How can a small helical protein hold on to a surface that mixes oily side chains, exposed backbone and positive charges? Nonpolar groups favor burial, while polar groups need new partners for the water they give up. That is the problem posed by the anti-sigma-E factor ChrR from Gammaproteobacteria.

The target sequence is: MIRHHPDENLLLEYASGSLARGPSLVVAAHVQMCADCRSQLSTLNNLGGSLLNGSPAQPLQANAFERLMERIGQIPEKILHKSEDTPTPVPVGGEPAMDHLPKVLNKLLASNPNRRWKTLTRNLQMCRLKSGQRDYEVAFHCLRSGSGLPKHDHRGQEFALVLHGSFSDHNGIYGRGDFVLREPGQVHRPIATQDMDCLCFSAVAAPVSLTGIRGLFLNPLIPFRPG

The starting minibinder, 90 residues long, is: MDEETKKEIQKMIQKLEKKFGIKFSPQERQILEQYLNIGLTILQKKSENAFFYSSPQLKKLEDEMFEVNPDHVDLLYALKKIFYDVLINQ

Backbone model:
Amino acid sequence: MIRHHPDENLLLEYASGSLARGPSLVVAAHVQMCADCRSQLSTLNNLGGSLLNGSPAQPLQANAFERLMERIGQIPEKILHKSEDTPTPVPVGGEPAMDHLPKVLNKLLASNPNRRWKTLTRNLQMCRLKSGQRDYEVAFHCLRSGSGLPKHDHRGQEFALVLHGSFSDHNGIYGRGDFVLREPGQVHRPIATQDMDCLCFSAVAAPVSLTGIRGLFLNPLIPFRPG
Amino acid sequence: MDEETKKEIQKMIQKLEKKFGIKFSPQERQILEQYLNIGLTILQKKSENAFFYSSPQLKKLEDEMFEVNPDHVDLLYALKKIFYDVLINQ
Repeated sequence: MIRHHPDENLLLEYASGSLARGPSLVVAAHVQMCADCRSQLSTLNNLGGSLLNGSPAQPLQANAFERLMERIGQIPEKILHKSEDTPTPVPVGGEPAMDHLPKVLNKLLASNPNRRWKTLTRNLQMCRLKSGQRDYEVAFHCLRSGSGLPKHDHRGQEFALVLHGSFSDHNGIYGRGDFVLREPGQVHRPIATQDMDCLCFSAVAAPVSLTGIRGLFLNPLIPFRPG
Repeated sequence: MDEETKKEIQKMIQKLEKKFGIKFSPQERQILEQYLNIGLTILQKKSENAFFYSSPQLKKLEDEMFEVNPDHVDLLYALKKIFYDVLINQ
């Protein structure tokens, strides 16, 4: 039974399209696993459609195209900066089990053919992925059964979804399909349960305003890399 | 989509191509045309609820762009922010 869900405000941000792509991938994956959140999202989408259908469309303001053209001219040139990562051979096999994933994550993996798993500690592996947006770093993490991470603090928001196994911390037990949101300053020490490895998918915010201070002291186990 | 709107959308795409010094592939152009058309429809409704109605369609196009050219997904998000900003300042 899934016991931890995106709250109503987060589902609203997801439904309205205001949520960044990294967190949206985590929410979408949860919704594909959680019937309750799927139903709640459907209700939000139907409500929006009903309210829109009750409002007559108005002619575009005479200056609407001019205003859009002006704003388009202001888009930062760096928005189309190509990734400079050189493809490297990705070893296949010896990696954490990746079966029974939500469809959105299988598509993400298919679009990241050069992905590689890194061993961060003897008990923790990570696979960073490109999401198409640089505001959040997305990755799979696998924590070996019975293992824990040191207490750590995230410099930015962390959105996480348990895909396989479970972990516990001071706030509870999180199993398959459980969603977790961590705010900056929240300290935690996750411990995978003894029965199996814990596989998670996460999106972690970039601390853009802290350039050069990237939390070398606050998050040494999860280095930030823009996508 | 009427012919006047199609012409304005092509001008927007041409401005993007000139600004970034690129040419969008036919697949990217089709995605951009649909994305910009939805944005204009949102502006015609003059309601923040228009984003709720249009959000599934925008997300589908964002996913299509990710499959076609991941490096251009940020452009779609920048356009979406522009639509939102223009909407709320009316």

All structures and binding changes here are computed predictions, not measurements. Each mutation is made in the incumbent, the best binder design so far.

Is the Lys59 to Trp mutant a better binder than the starting design? No, it is predicted to be far poorer. Lys59, in the binder's third helix, rests against target Tyr14 and hydrogen bonds to its backbone. The mutant cannot be placed reliably on the target, perhaps because a bulky indole cannot stand in for a slender, flexible hydrogen bond donor.

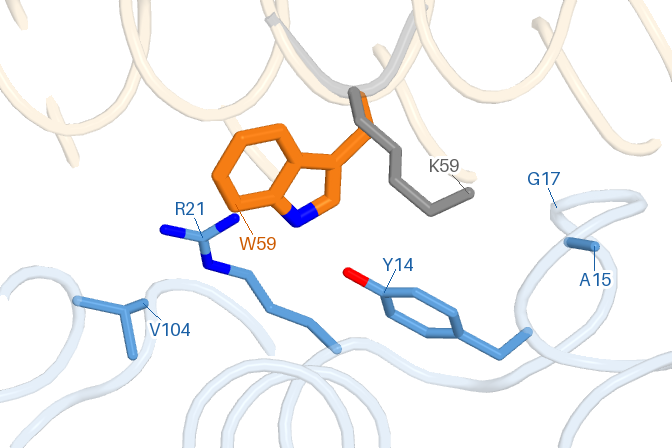
Lys59 to Trp is overlaid on the incumbent's pose near target Tyr14 and Arg21, with the old side chain gray, the new one orange and target residues blue. Throughout, dashed lines are the polar contacts of just the one model drawn; a bond that most other predictions lack is treated as absent in the text.

Does Phe20 to Val make a weaker or stronger partner for the target? Weaker, the prediction suggests. From the first helix, the phenyl ring reaches target Ile75, Glu77, Ile79 and Leu80, whereas valine reaches only Leu80. The smaller side chain probably leaves too much of this largely oily stretch uncovered.

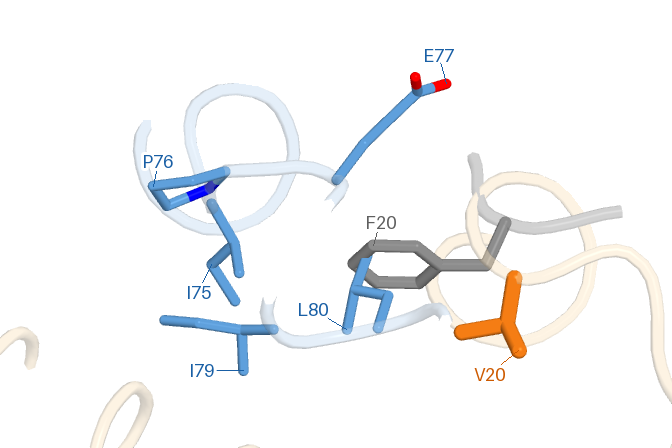
Phe20 to Val is shown beside target Ile75, Glu77, Ile79 and Leu80.

Is predicted binding lower or higher after Tyr53 to Arg? Much lower. Tyr53, in the third helix, lies against target Gly49 and Leu52, and no dependable complex emerges with arginine. Glycine leaves a flat spot on a helix that suits a ring, and a charge is plausibly unwelcome beside the leucine.

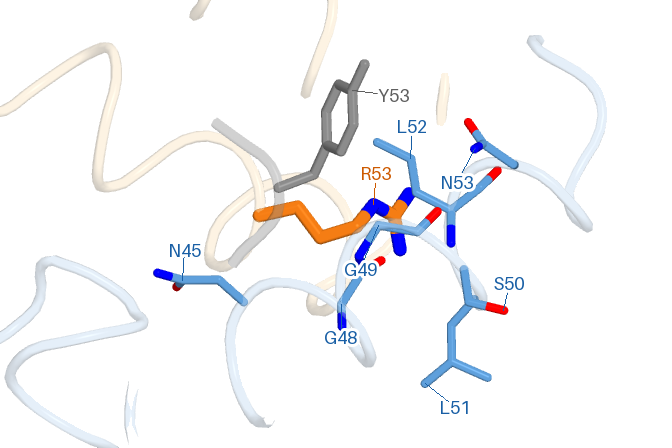
Tyr53 to Arg is overlaid on the incumbent's pose near target Gly49 and Leu52.

What effect does Glu62 to Met have on affinity? Computed affinity decreases. This third-helix glutamate only grazes target Arg21, and methionine finds no lasting partner, while contacts elsewhere come and go. The acid may offer a longer-range attraction to the arginine, but direct contacts do not settle the matter.

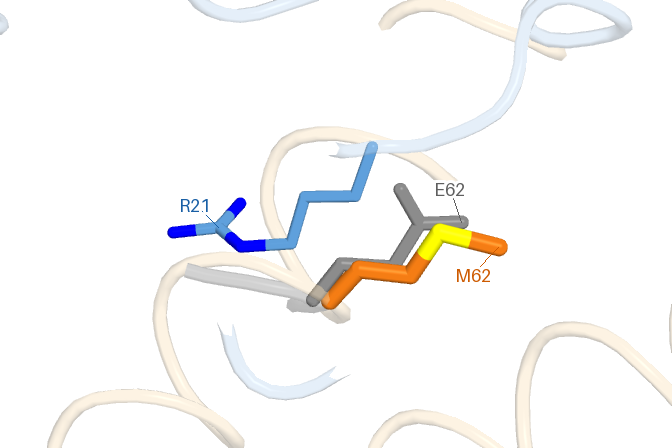
Glu62 to Met is shown with target Arg21.

What's the verdict on Glu67 to Tyr? Unfavorable, with weaker predicted binding. Glu67, in the third helix, forms a salt bridge with target Lys107, whereas tyrosine merely leans on that lysine. Losing the charge pair seems to outweigh gains elsewhere, including a hydrogen bond from binder Asp74 to target His81.

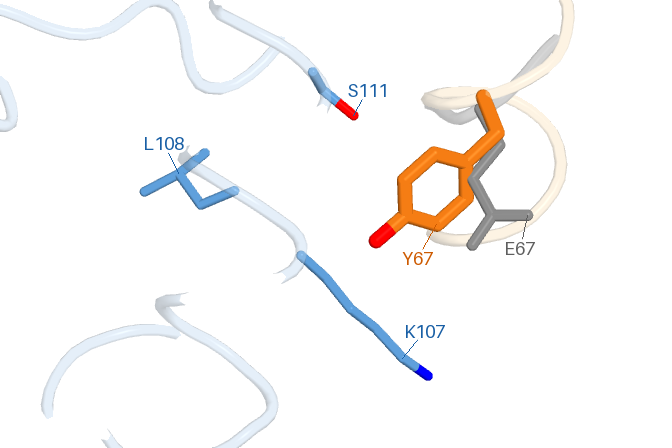
Glu67 to Tyr is shown near target Lys107, Leu108 and Ser111.

Would the Tyr84 to Lys mutant bind less well than the incumbent? No, it is expected to bind better, and it becomes the new incumbent. The tyrosine, in the fourth helix, has no consistent contact with the target, but lysine hydrogen bonds to target Ser18. Its flexible chain probably brings a donor where the rigid ring cannot. Binder Phe52 also picks up contacts with target Leu44 and Gly48.

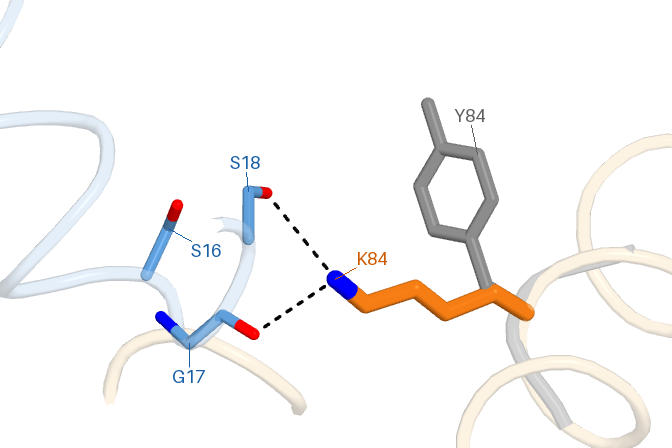
Tyr84 to Lys is shown beside target Ser16, Gly17 and Ser18.

Does Lys11 to Arg make a better binder than this incumbent? No, the two are predicted to be on par, so Lys11 stays. In the first helix, lysine just brushes target Met69, while arginine settles against target Phe65. The charge is conserved, and the new contact apparently adds little.

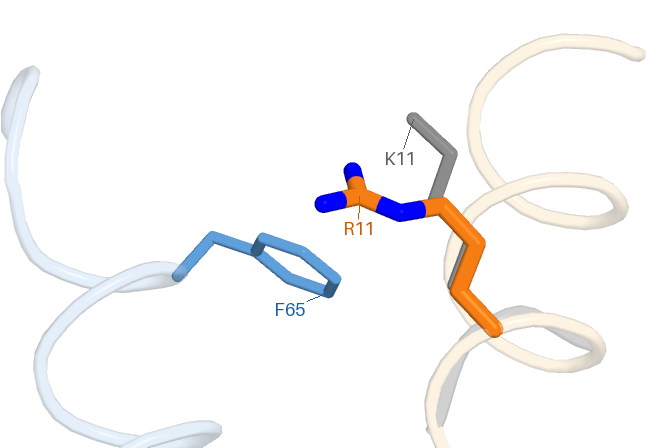
Lys11 to Arg is shown with target Phe65.

Is the Tyr53 to Glu mutant a weaker or stronger partner? Far weaker, by prediction. In the incumbent the ring covers target Gly48 and Leu52, and with glutamate the binding arrangement becomes uncertain. Since both a positive and a negative replacement fare badly, the likely need is for a broad, uncharged surface.

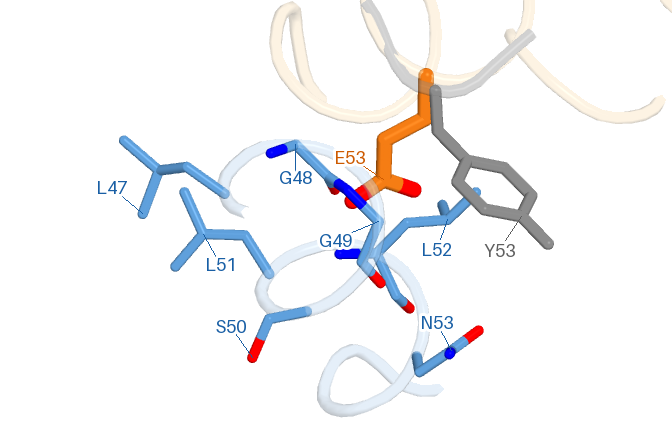
Tyr53 to Glu is overlaid on the incumbent's pose near target Gly48, Gly49 and Leu52.

Does modelled binding fall or rise after Leu79 to Ala? It falls sharply. Leu79, in the fourth helix, meets target Ile72, and the alanine mutant has no trustworthy bound structure. Trimming leucine to a methyl group may open a cavity at the interface or loosen the binder's own helical packing.

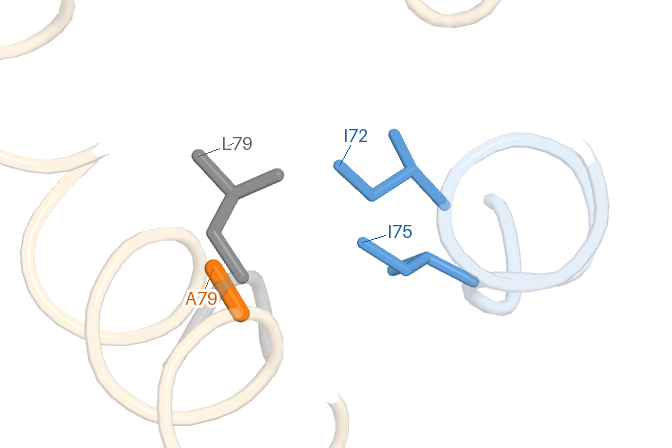
Leu79 to Ala is shown near target Ile72 and Ile75.

How does Asn49 to Phe affect affinity? Predicted affinity increases, and Phe49 is carried forward with Lys84. Both the old and new side chains touch target Leu51 from the third helix, but a nonpolar ring is presumably a better match for leucine than a polar amide. Binder Ala50 also gains contact with target Leu52, although binder Phe52 lets go of target Leu44 and Gly48.

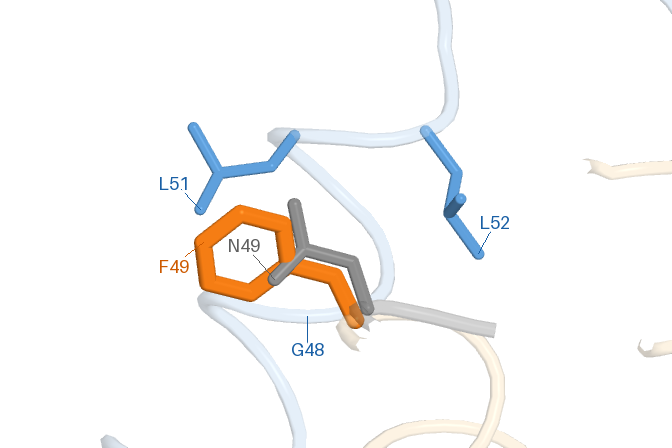
Asn49 to Phe is shown beside target Gly48, Leu51 and Leu52.

What's the verdict on Glu62 to Leu? Strongly unfavorable for predicted binding. The glutamate makes only glancing contact with target Arg21, yet with leucine no convincing complex is found. Both nonpolar replacements lose ground, suggesting that charge or polarity matters here in a way the contacts do not reveal.

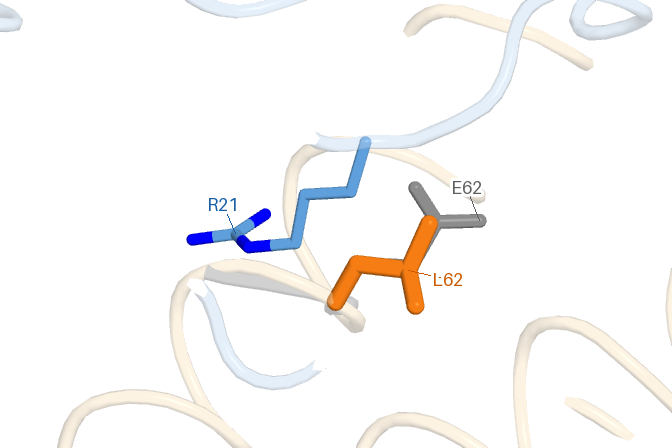
Glu62 to Leu is overlaid on the incumbent's pose near target Arg21.

Would the Lys59 to Asp mutant bind less well than the incumbent? Yes, far less well in the prediction, which leaves its placement unresolved. Aspartate is short and cannot donate lysine's hydrogen bond to the backbone of target Tyr14. Together with the tryptophan result, this points to a need for a long, flexible donor.

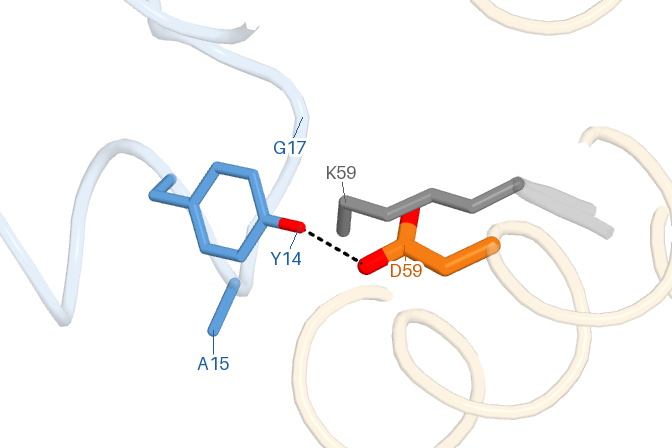
Lys59 to Asp is shown near target Tyr14, Ala15 and Gly17.

Is the Ala50 to Asp mutant a better binder? No, it is computed to be much poorer. The alanine, in the third helix, sits against target Leu52, and aspartate yields no reliable fit. A carboxylate pressed against leucine would probably shed water without gaining a polar partner.

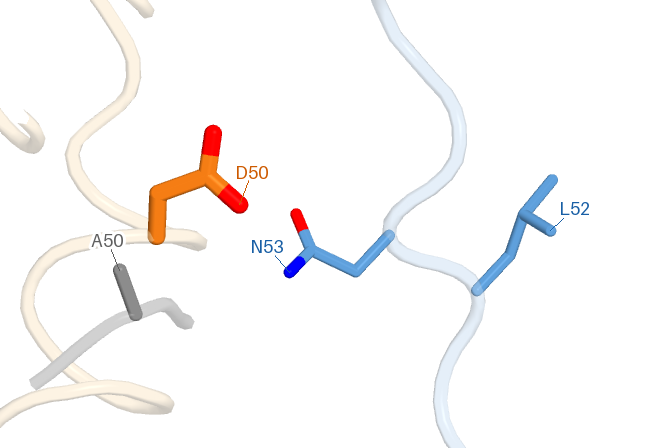
Ala50 to Asp is shown beside target Leu52 and Asn53.

Does Ala78 to Gly give a weaker or stronger partner? Much weaker, as modelled. Ala78, in the fourth helix, nestles against target Ile75, while glycine only skims target Ile79. Losing the methyl group likely costs both packing and helix stability, and a regained salt bridge between binder Glu67 and target Lys107 does not compensate.

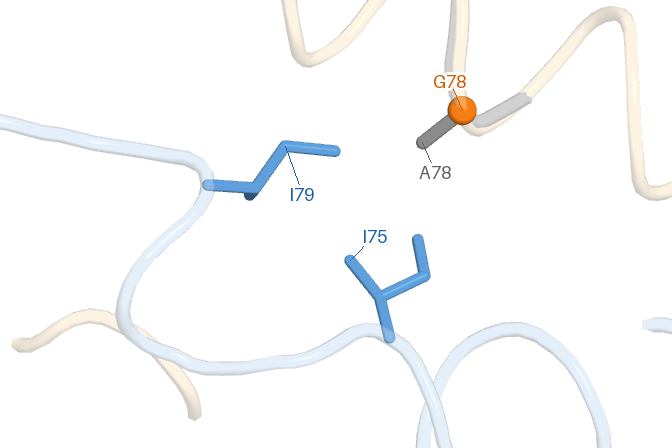
Ala78 to Gly is shown with target Ile75 and Ile79.

Is computed binding lower or higher after Met12 to Ile? Higher, so Ile12 joins Phe49 and Lys84 in the incumbent. From the first helix, methionine touches target Phe65, Leu68, Met69 and Ile72, while isoleucine keeps only Phe65 and Ile72. Elsewhere, binder Ile22 now meets target Leu80, and binder Asp74 hydrogen bonds to target His81. The benefit may come from these adjustments or from a less flexible side chain, since the local contacts alone do not explain it.

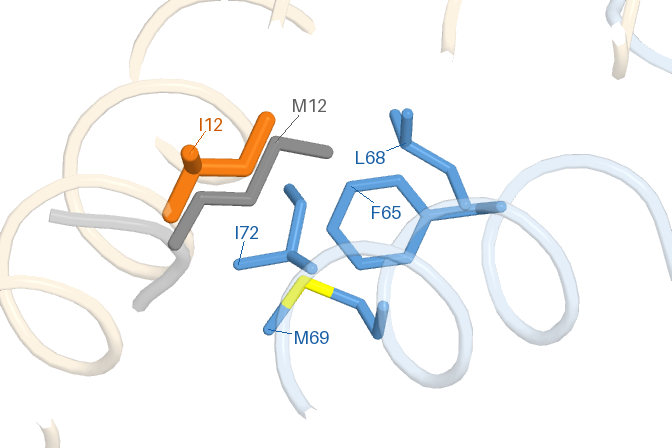
Met12 to Ile is shown among target Phe65, Leu68, Met69 and Ile72.

What does Val86 to Leu do to affinity? Predicted affinity decreases. Either side chain reaches target Leu68 from the fourth helix, so the extra carbon finds no new partner, and binder Asp74 loses its packing against target His81. Leucine's longer shape may fit less well, though the contacts offer little explanation.

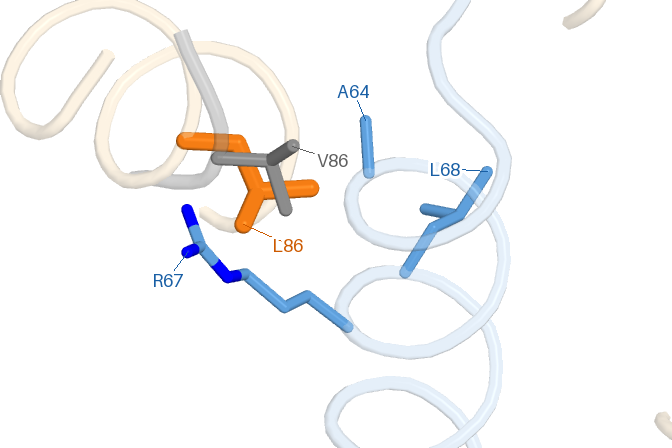
Val86 to Leu is shown near target Ala64, Arg67 and Leu68.

What's the verdict on Phe49 to Ser? Unfavorable, with far weaker predicted binding. Serine still touches target Leu51, but contacts disappear between binder Ala50 and target Leu52, binder Pro56 and target Asn45, and binder Ile22 and target Leu80. Phenylalanine outperforms both serine and asparagine, so a large nonpolar face appears to matter more than simply touching the leucine.

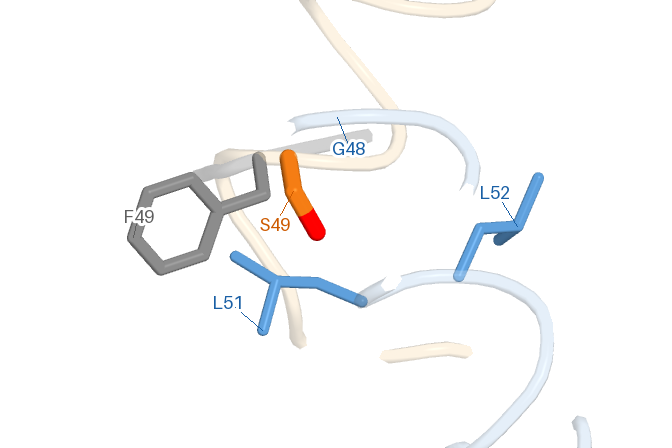
Phe49 to Ser is shown beside target Gly48, Leu51 and Leu52.

The best design overall combines Met12 to Ile, Asn49 to Phe and Tyr84 to Lys. It is predicted to bind far better than the starting design, and its interface is modelled with confidence.

Its sequence is: MDEETKKEIQKIIQKLEKKFGIKFSPQERQILEQYLNIGLTILQKKSEFAFFYSSPQLKKLEDEMFEVNPDHVDLLYALKKIFKDVLINQ

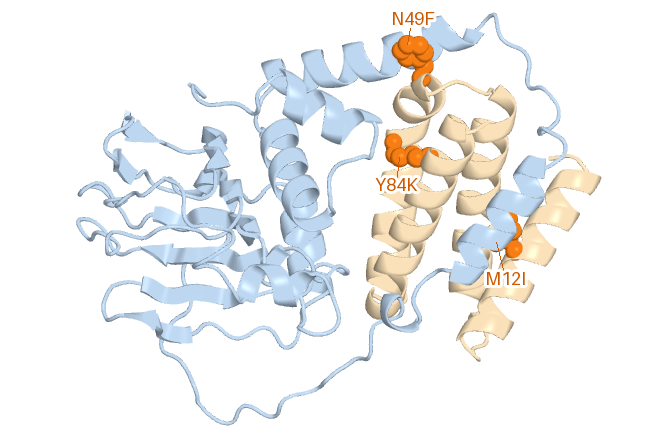
The final complex is shown with the target pale blue, the binder pale orange, and binder Ile12, Phe49 and Lys84 as orange spheres.

What, then, does ChrR want from a binder? The predictions favor well-fitted nonpolar cover for the target's oily residues from Phe65 to Leu80. The binder supplies it with a branched Ile12, an aromatic Phe20, a methyl group at Ala78, a full-sized Leu79 and a compact Val86. Around target Leu51 and Leu52, they favor uncharged rings at binder positions 49 and 53, with alanine at 50.

On the polar side, the predictions favor long hydrogen bond donors, with binder Lys59 reaching the backbone of target Tyr14 and binder Lys84 reaching target Ser18 and the backbone of Ser16. They also favor keeping binder Glu62 and Glu67, near target Arg21 and Lys107, even though neither acid holds a steady contact in the final complex. They argue against putting charges beside target Leu52, shrinking the side chains that cover oily patches, lengthening Val86, or replacing a polar residue with an oily one merely because it seems to touch so little.